The starting design was a 73-residue minibinder that laid two helices across its target, a clan CA, family C40 cysteine peptidase of the NlpC/P60 superfamily from Trichomonas vaginalis. All structures and effects on binding described here were computed by a prediction model, and none was measured in a laboratory.

Target sequence: MFTILFSVAECGRHRHRNVEEKPVANTRGDDIWNVACSRLGCPYVWGATGPNQFDCSGLTQWAHRQVGINIPRVTYDQVRGGFETNGMRGDICCFYEPCSHVGICDGVGNYIHAPHSGDVVRISNYWVNVKQFRRYW

Starting binder sequence: QKLSEEERKEVKKMMIIIMIKHEEAKKEIFKLEKELEEASGNKKKVFEIKFKIEVIGKKLYTYEKIYAILASL

This is the structural model for those sequences.
Amino acid sequence: MFTILFSVAECGRHRHRNVEEKPVANTRGDDIWNVACSRLGCPYVWGATGPNQFDCSGLTQWAHRQVGINIPRVTYDQVRGGFETNGMRGDICCFYEPCSHVGICDGVGNYIHAPHSGDVVRISNYWVNVKQFRRYW
Amino acid sequence: QKLSEEERKEVKKMMIIIMIKHEEAKKEIFKLEKELEEASGNKKKVFEIKFKIEVIGKKLYTYEKIYAILASL
Repeated sequence: MFTILFSVAECGRHRHRNVEEKPVANTRGDDIWNVACSRLGCPYVWGATGPNQFDCSGLTQWAHRQVGINIPRVTYDQVRGGFETNGMRGDICCFYEPCSHVGICDGVGNYIHAPHSGDVVRISNYWVNVKQFRRYW
Repeated sequence: QKLSEEERKEVKKMMIIIMIKHEEAKKEIFKLEKELEEASGNKKKVFEIKFKIEVIGKKLYTYEKIYAILASL
């Protein structure tokens, strides 16, 4: 019965309302990152693919779909597609070997992800073992 | 090829158990990541924590494969 209790109205709201951000160079990766960040606070749910609940690979899949890119559903297939990169904003970051957790990186040491049950979509940093980056855009 | 209704119910119970184990392992990894932040500067402790994370990461992959096998029955 418990709810950590964020209202549905809080889940998925874009938090940026000021004008300090302007697109300097807008790639498909920037769009993927921005769309993923629009889901901050959405609950983690095993097997979920959005728009308001996600597991780790469901979030990456949902974000890519919003910019017209279809990627595989499960983590280990996602790491086998696209191109390996050095990690630019909007690339998928893969964790552990074999890859069993994914997020979308910002290119400067952070990633957005849906971590595990009882948590929400949030931003974390890279100091954990990122094993590779994949780009589908 | 076909499972009975009772066998299908048992497979679903096993899938729930594997999902729970997977999610518990993920929670443990995120606890270890916090410990890793706190251990910066202690090279032995950093190595030990990174090793534990690698071991649990392999468990995550194993649970995902078992779940997929059960889901295919």

On the binder's first helix, Met19 and His22 rested against target Trp46, and Glu23 hydrogen-bonded to target Tyr44 and Ser117. Binder Lys26, Lys27 and Phe30 covered a histidine-rich patch that included target His101, His113 and His116. The second helix ran past target Tyr96, Pro98 and Ser100 toward Tyr76 and Trp46. This design was the first incumbent, the best so far, from which a variant was made and against which it was judged.

The first variant changed phenylalanine 30 to tryptophan. The phenylalanine had nestled among target His101, His113, Pro115 and His116. Following the change, the complex was predicted to be far less stable. The binder could no longer be placed with confidence, perhaps because the larger indole did not fit a site that suited a phenyl ring.

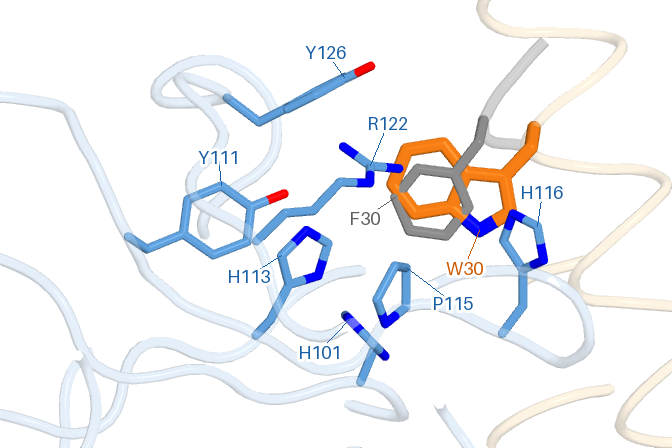
Phenylalanine 30 (gray) to tryptophan (orange), with target residues in blue, including His101, His113, Pro115 and His116. Throughout, dashed lines are the polar contacts of just the one model drawn; the text goes by what most predictions agree on, which may be fewer bonds.

The next variant combined lysine 26 to isoleucine, tyrosine 61 to leucine and glutamate 64 to threonine. The lysine had hydrogen-bonded to target His101 and the Pro115 backbone. On the second helix, the tyrosine had leaned on target Pro98, while the glutamate only grazed target Tyr76 and Ser100. This variant was predicted to engage the target far less strongly than the incumbent did. No reliable arrangement emerged, and the three effects could not be separated.

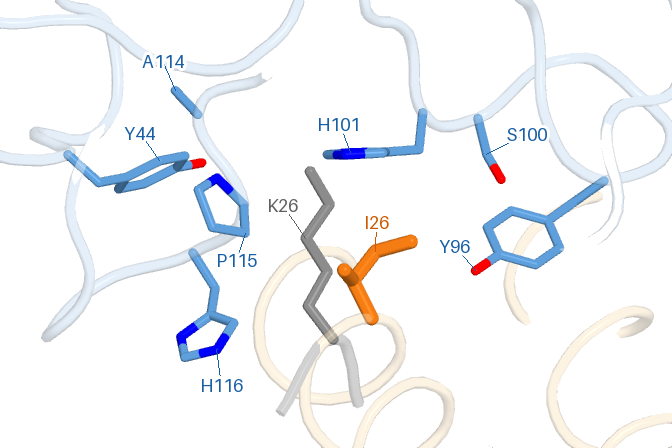
Lysine 26 to isoleucine, near target His101, Pro115 and His116.

Lysine 26 to threonine was then tried alone. Besides its hydrogen bonds, the lysine had lain along target His101 and His116. Upon this change, the modelled complex formed far less readily, and the binder's position was uncertain. Threonine and isoleucine both lack lysine's reach and terminal amine, which suggested that the site needed a long hydrogen-bond donor.

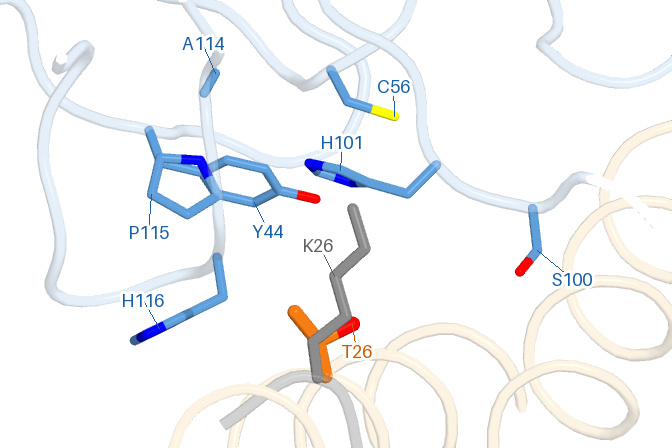
Lysine 26 to threonine, with target Tyr44, His101, Pro115 and His116.

Another variant joined methionine 19 to valine, tyrosine 61 to phenylalanine and alanine 68 to glutamine. The methionine had touched target Trp46 and the tyrosine target Pro98, while the alanine, late in the second helix, had no regular partner. Predicted affinity improved over the incumbent, and all three changes were carried forward. Binder Val19 still met target Trp46, Phe61 lay against target Tyr76 as well as Pro98, and binder Gln68 reached target Val74. Binder Glu64 gained a hydrogen bond to target Thr75, although binder Glu54 lost its salt bridge to target Lys131. Fuller coverage of the target from Val74 to Tyr76 may have explained the gain, but no single change could be credited.

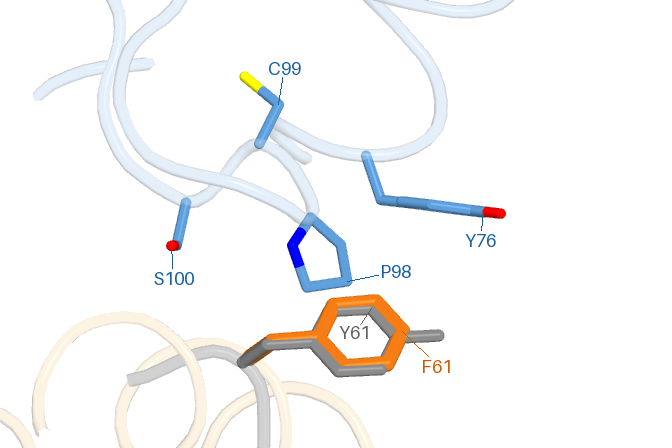
Tyrosine 61 to phenylalanine, beside target Tyr76, Pro98, Cys99 and Ser100.

Lysine 27 to histidine altered a first-helix residue that rested on target His116. The complex that followed was computed to be much less stable. The histidine kept that contact and hydrogen-bonded to the backbone of target Ser117, but binder Lys26 lost its packing against target His101. The new bond may have come at the cost of a neighbour's fit.

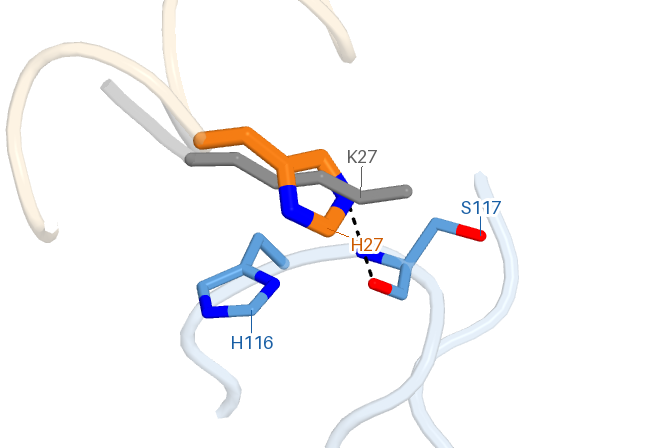
Lysine 27 to histidine, beside target His116 and Ser117.

Valine 19 to asparagine replaced a side chain lying against target Trp46. In the prediction, this variant engaged the target much less strongly than the incumbent. The asparagine still touched the tryptophan, while binder Lys26 again lost its packing with target His101. A polar amide was probably a poorer partner for the indole ring than nonpolar valine.

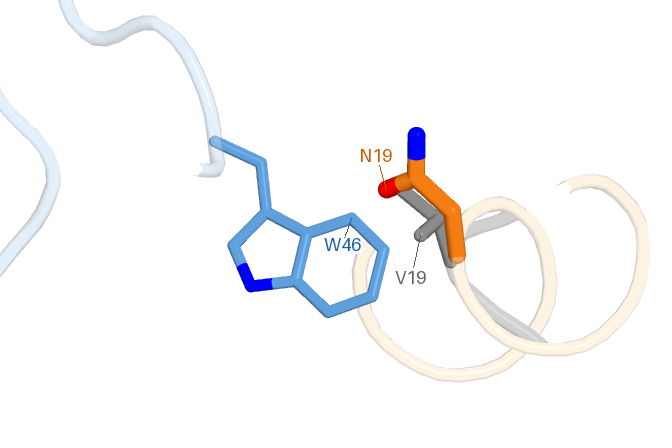
Valine 19 to asparagine, next to target Trp46.

Lysine 65 to arginine changed a second-helix residue that lay against target Tyr76. With arginine, the complex was predicted to form about as readily, and the incumbent stayed. The tyrosine contact survived, though binder Glu64 lost its hydrogen bond to target Thr75. Either long, positive side chain seemed to suit the aromatic ring.

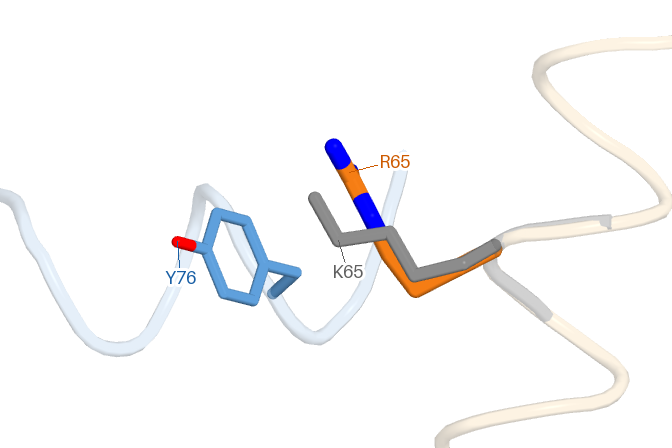
Lysine 65 to arginine, next to target Tyr76.

Lysine 27 to glutamate reversed the charge of a residue touching target His116. Computed affinity declined steeply from the incumbent's. The glutamate still met that histidine, but the bond from binder Glu64 to target Thr75 disappeared. The previous variant had lost that bond without evident cost, so the contacts explained little. Since histidine had also fared badly here, lysine's positive charge or length may have mattered.

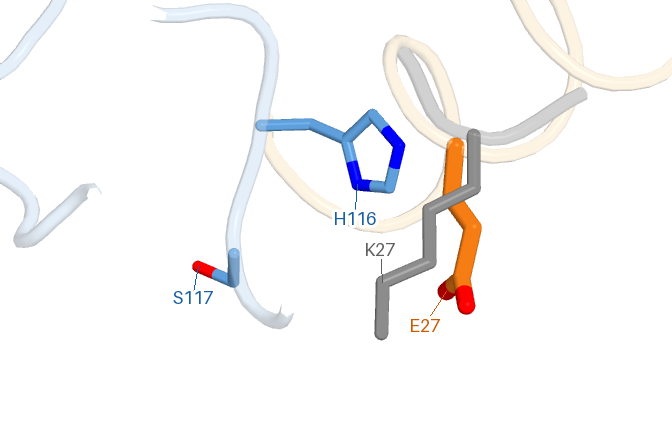
Lysine 27 to glutamate, with target His116 and Ser117.

Glutamate 24 to asparagine changed a first-helix position with no lasting target contact. Following the change, the modelled complex was about equally stable, and the incumbent was retained. The asparagine found no partner either. Elsewhere, the backbone of binder Phe61 gained a hydrogen bond to target Ser100, while binder Glu64 lost its bond to target Thr75.

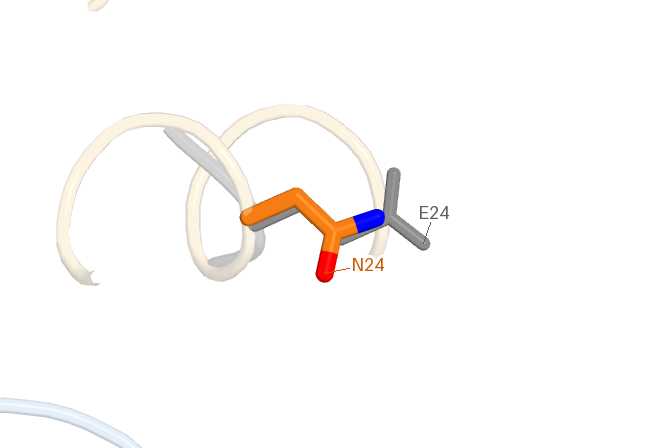
Glutamate 24 to asparagine, with no target residue near enough to draw.

Glutamate 23 to isoleucine replaced a residue that sat against target Tyr44 and Ser117, hydrogen-bonding to the tyrosine and the serine's backbone. The variant was expected to engage the target far less strongly than the incumbent. It yielded no trustworthy placement, plausibly because a hydrocarbon side chain could supply neither bond.

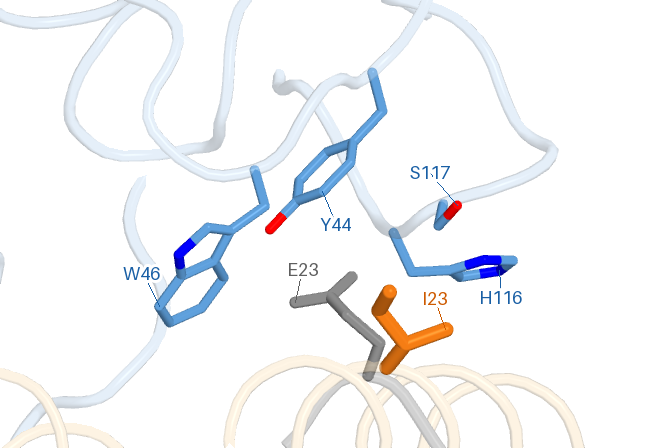
Glutamate 23 to isoleucine, among target Tyr44, Trp46, His116 and Ser117.

Lysine 43 to leucine altered a second-helix residue that made no consistent contact with the target. Upon this change, the complex was predicted to form more readily, and the variant became the incumbent. The leucine also stayed off the interface, but the salt bridge between binder Glu54 and target Lys131 returned. Leucine may have steadied the helix, though the contacts did not reveal how it acted.

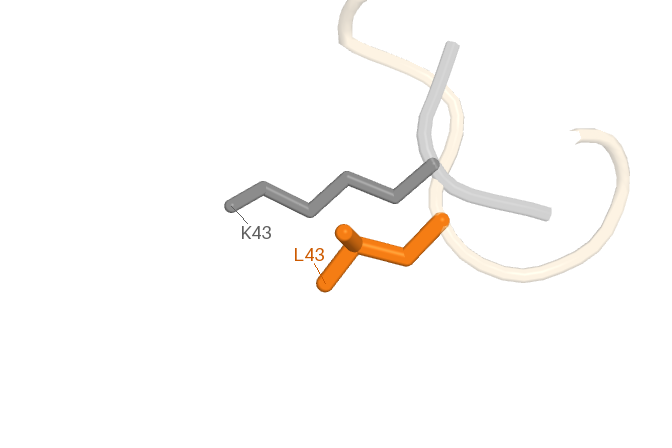
Lysine 43 to leucine, with no target residue close enough to show.

Lysine 65 to methionine removed the charge from a side chain resting on target Tyr76. Predicted affinity fell far below the incumbent's, and no dependable binding geometry was found. Methionine is long and flexible like lysine, and arginine had been tolerated, so positive charge was the likely requirement, perhaps for its attraction to the face of the ring.

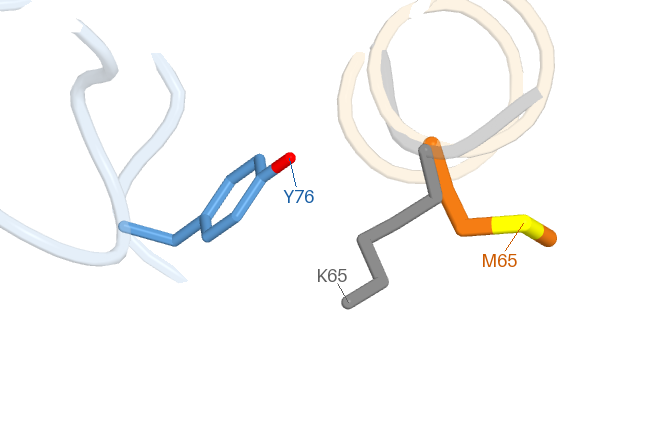
Lysine 65 to methionine, laid onto the earlier design's pose beside target Tyr76.

Glutamate 23 to methionine returned to the residue bonded to target Tyr44 and the Ser117 backbone. After the change, the computed complex was far less stable. The methionine touched only the serine and made neither hydrogen bond, suggesting that flexibility and similar length could not replace the carboxylate.

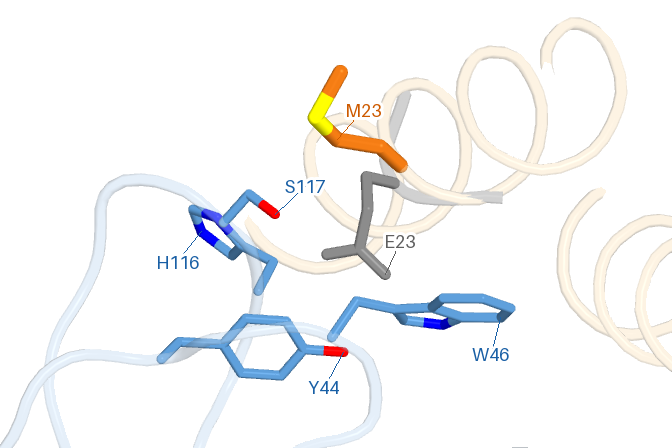
Glutamate 23 to methionine, with target Tyr44, Trp46, His116 and Ser117.

Isoleucine 16 to lysine, on the first helix, came with tyrosine 67 to leucine and serine 72 to asparagine on the second. Only the tyrosine had made steady contact, with target Trp46. This variant engaged the target far less strongly than the incumbent in the model. Binder Leu67 still reached the tryptophan, but binder Glu64 and Lys65 lost their respective contacts with target Thr75 and Tyr76. Removing the ring might have shifted the helix, although either other change could have contributed.

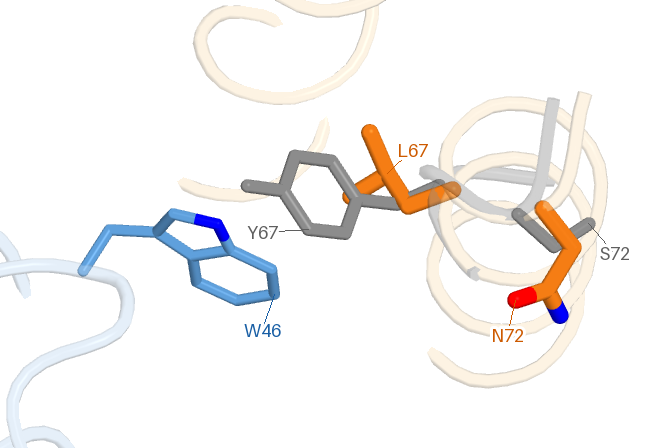
Tyrosine 67 to leucine and serine 72 to asparagine, with target Trp46.

Glutamate 64 to glutamine changed a residue that hydrogen-bonded to target Thr75 and leaned on target Tyr76. With glutamine, the modelled complex formed more readily, and the change was carried forward. The glutamine kept the threonine bond, settled against target Ser100 in place of the tyrosine, and hydrogen-bonded to that serine's backbone. An amide can donate hydrogen bonds as well as accept them, whereas a carboxylate only accepts, which probably let it link these two stretches of the target.

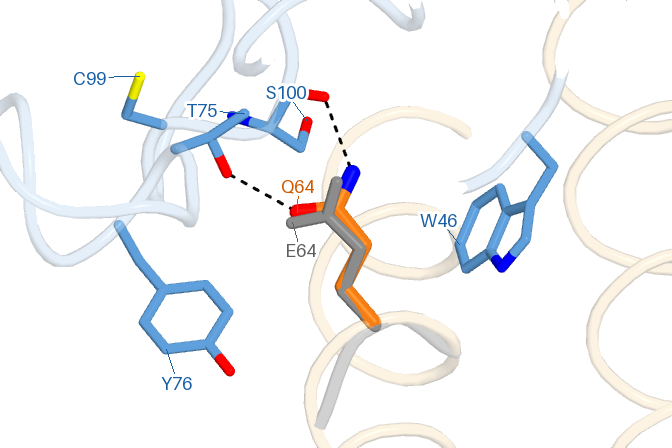
Glutamate 64 to glutamine, near target Thr75, Tyr76 and Ser100.

Leucine 36 to phenylalanine enlarged a residue late in the first helix that had no persistent target contact in the incumbent. Predicted affinity showed no real departure, and the change was not kept. The ring reached target Val128, but this peripheral contact apparently added little.

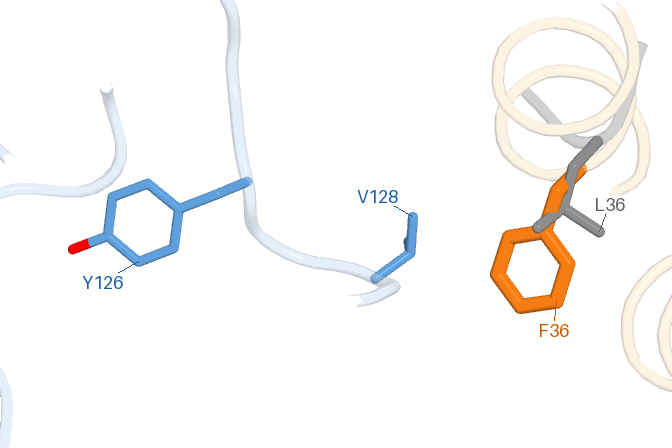
Leucine 36 to phenylalanine, near target Tyr126 and Val128.

Valine 19 to methionine, glutamine 64 to glutamate and glutamine 68 to glutamate came together. The valine had touched target Trp46, binder Gln64 had linked target Thr75 and Ser100, and binder Gln68 had rested on target Val74. Following these changes, the complex was predicted to be far less stable. The methionine kept the tryptophan contact and binder Lys27 gained one with target Ser117, but binder Glu64 lacked the bond to the target's Ser100 backbone. Binder Glu68 lay against target Tyr76 and hydrogen-bonded to it, close to the like charge of target Asp77. Repulsion may have compounded the reversal of the earlier gain at position 64, but each change's share was unknown.

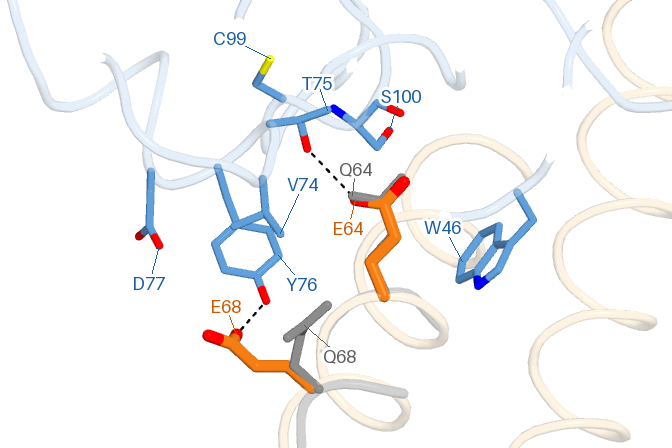
Glutamine 64 to glutamate and glutamine 68 to glutamate, with target Val74, Thr75, Tyr76, Asp77 and Ser100.

Glutamate 23 to phenylalanine put a ring where the carboxylate had bonded to target Tyr44 and the Ser117 backbone. The variant was computed to engage the target much less strongly than the incumbent. The ring met only the serine, and binder Lys27 came away from target His116. The missing hydrogen bonds were again the likely cause, possibly aggravated by bulk.

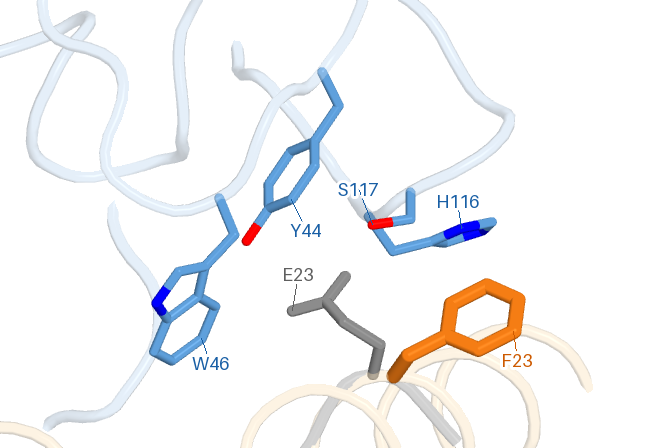
Glutamate 23 to phenylalanine, among target Tyr44, Trp46, His116 and Ser117.

Histidine 22 to tyrosine was combined with glutamate 23 to leucine and phenylalanine 61 to asparagine. The histidine had touched target Trp46, the glutamate target Tyr44 and Ser117, and the phenylalanine target Tyr76 and Pro98. Upon these changes, the complex was predicted to form far less readily, and the binder had no convincing position. Losing the glutamate could have sufficed, given its other replacements, but this variant did not isolate it.

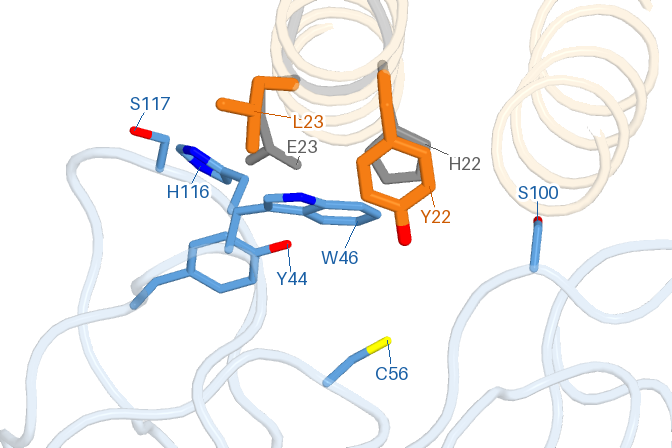
Glutamate 23 to leucine and histidine 22 to tyrosine, near target Tyr44, Trp46 and Ser117.

The best design overall carried methionine 19 to valine, lysine 43 to leucine, tyrosine 61 to phenylalanine, glutamate 64 to glutamine and alanine 68 to glutamine. It was predicted to bind far better than the starting design, and its interface was modelled with confidence.

Final binder sequence: QKLSEEERKEVKKMMIIIVIKHEEAKKEIFKLEKELEEASGNLKKVFEIKFKIEVIGKKLFTYQKIYQILASL

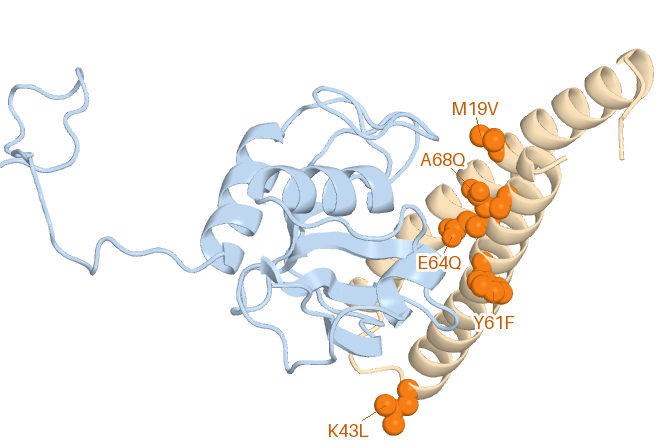
The whole final complex, with the target pale blue, the binder pale orange and the side chains that differ from the start as orange spheres.

On the binder's first helix, the predictions favored glutamate at 23 to hydrogen-bond with target Tyr44 and Ser117, lysines at 26 and 27 along the target's histidine-rich patch, and phenylalanine at 30 within it. Target Trp46 was best served by a nonpolar residue at binder position 19, accompanied by binder His22 and Tyr67. On the second helix, they favored glutamine at 64 to link target Thr75 and Ser100, and a positive side chain at 65 against target Tyr76. Binder Phe61 and Gln68 were favored as a group with Val19, and binder Leu43 helped from outside the interface. Binder Ile29, Glu33, Ile53 and Leu60 surrounded target Tyr96 but were never varied, so their preferences remained unknown.

The predictions disfavored hydrophobic residues at binder position 23, shorter side chains at 26, tryptophan at 30, asparagine at 19 and loss of positive charge at 27 or 65. Less certainly, they argued against an acid at 68, near target Asp77. An added contact alone did not ensure better predicted binding, and the designs that gained kept the first helix's polar contacts while extending those of the second.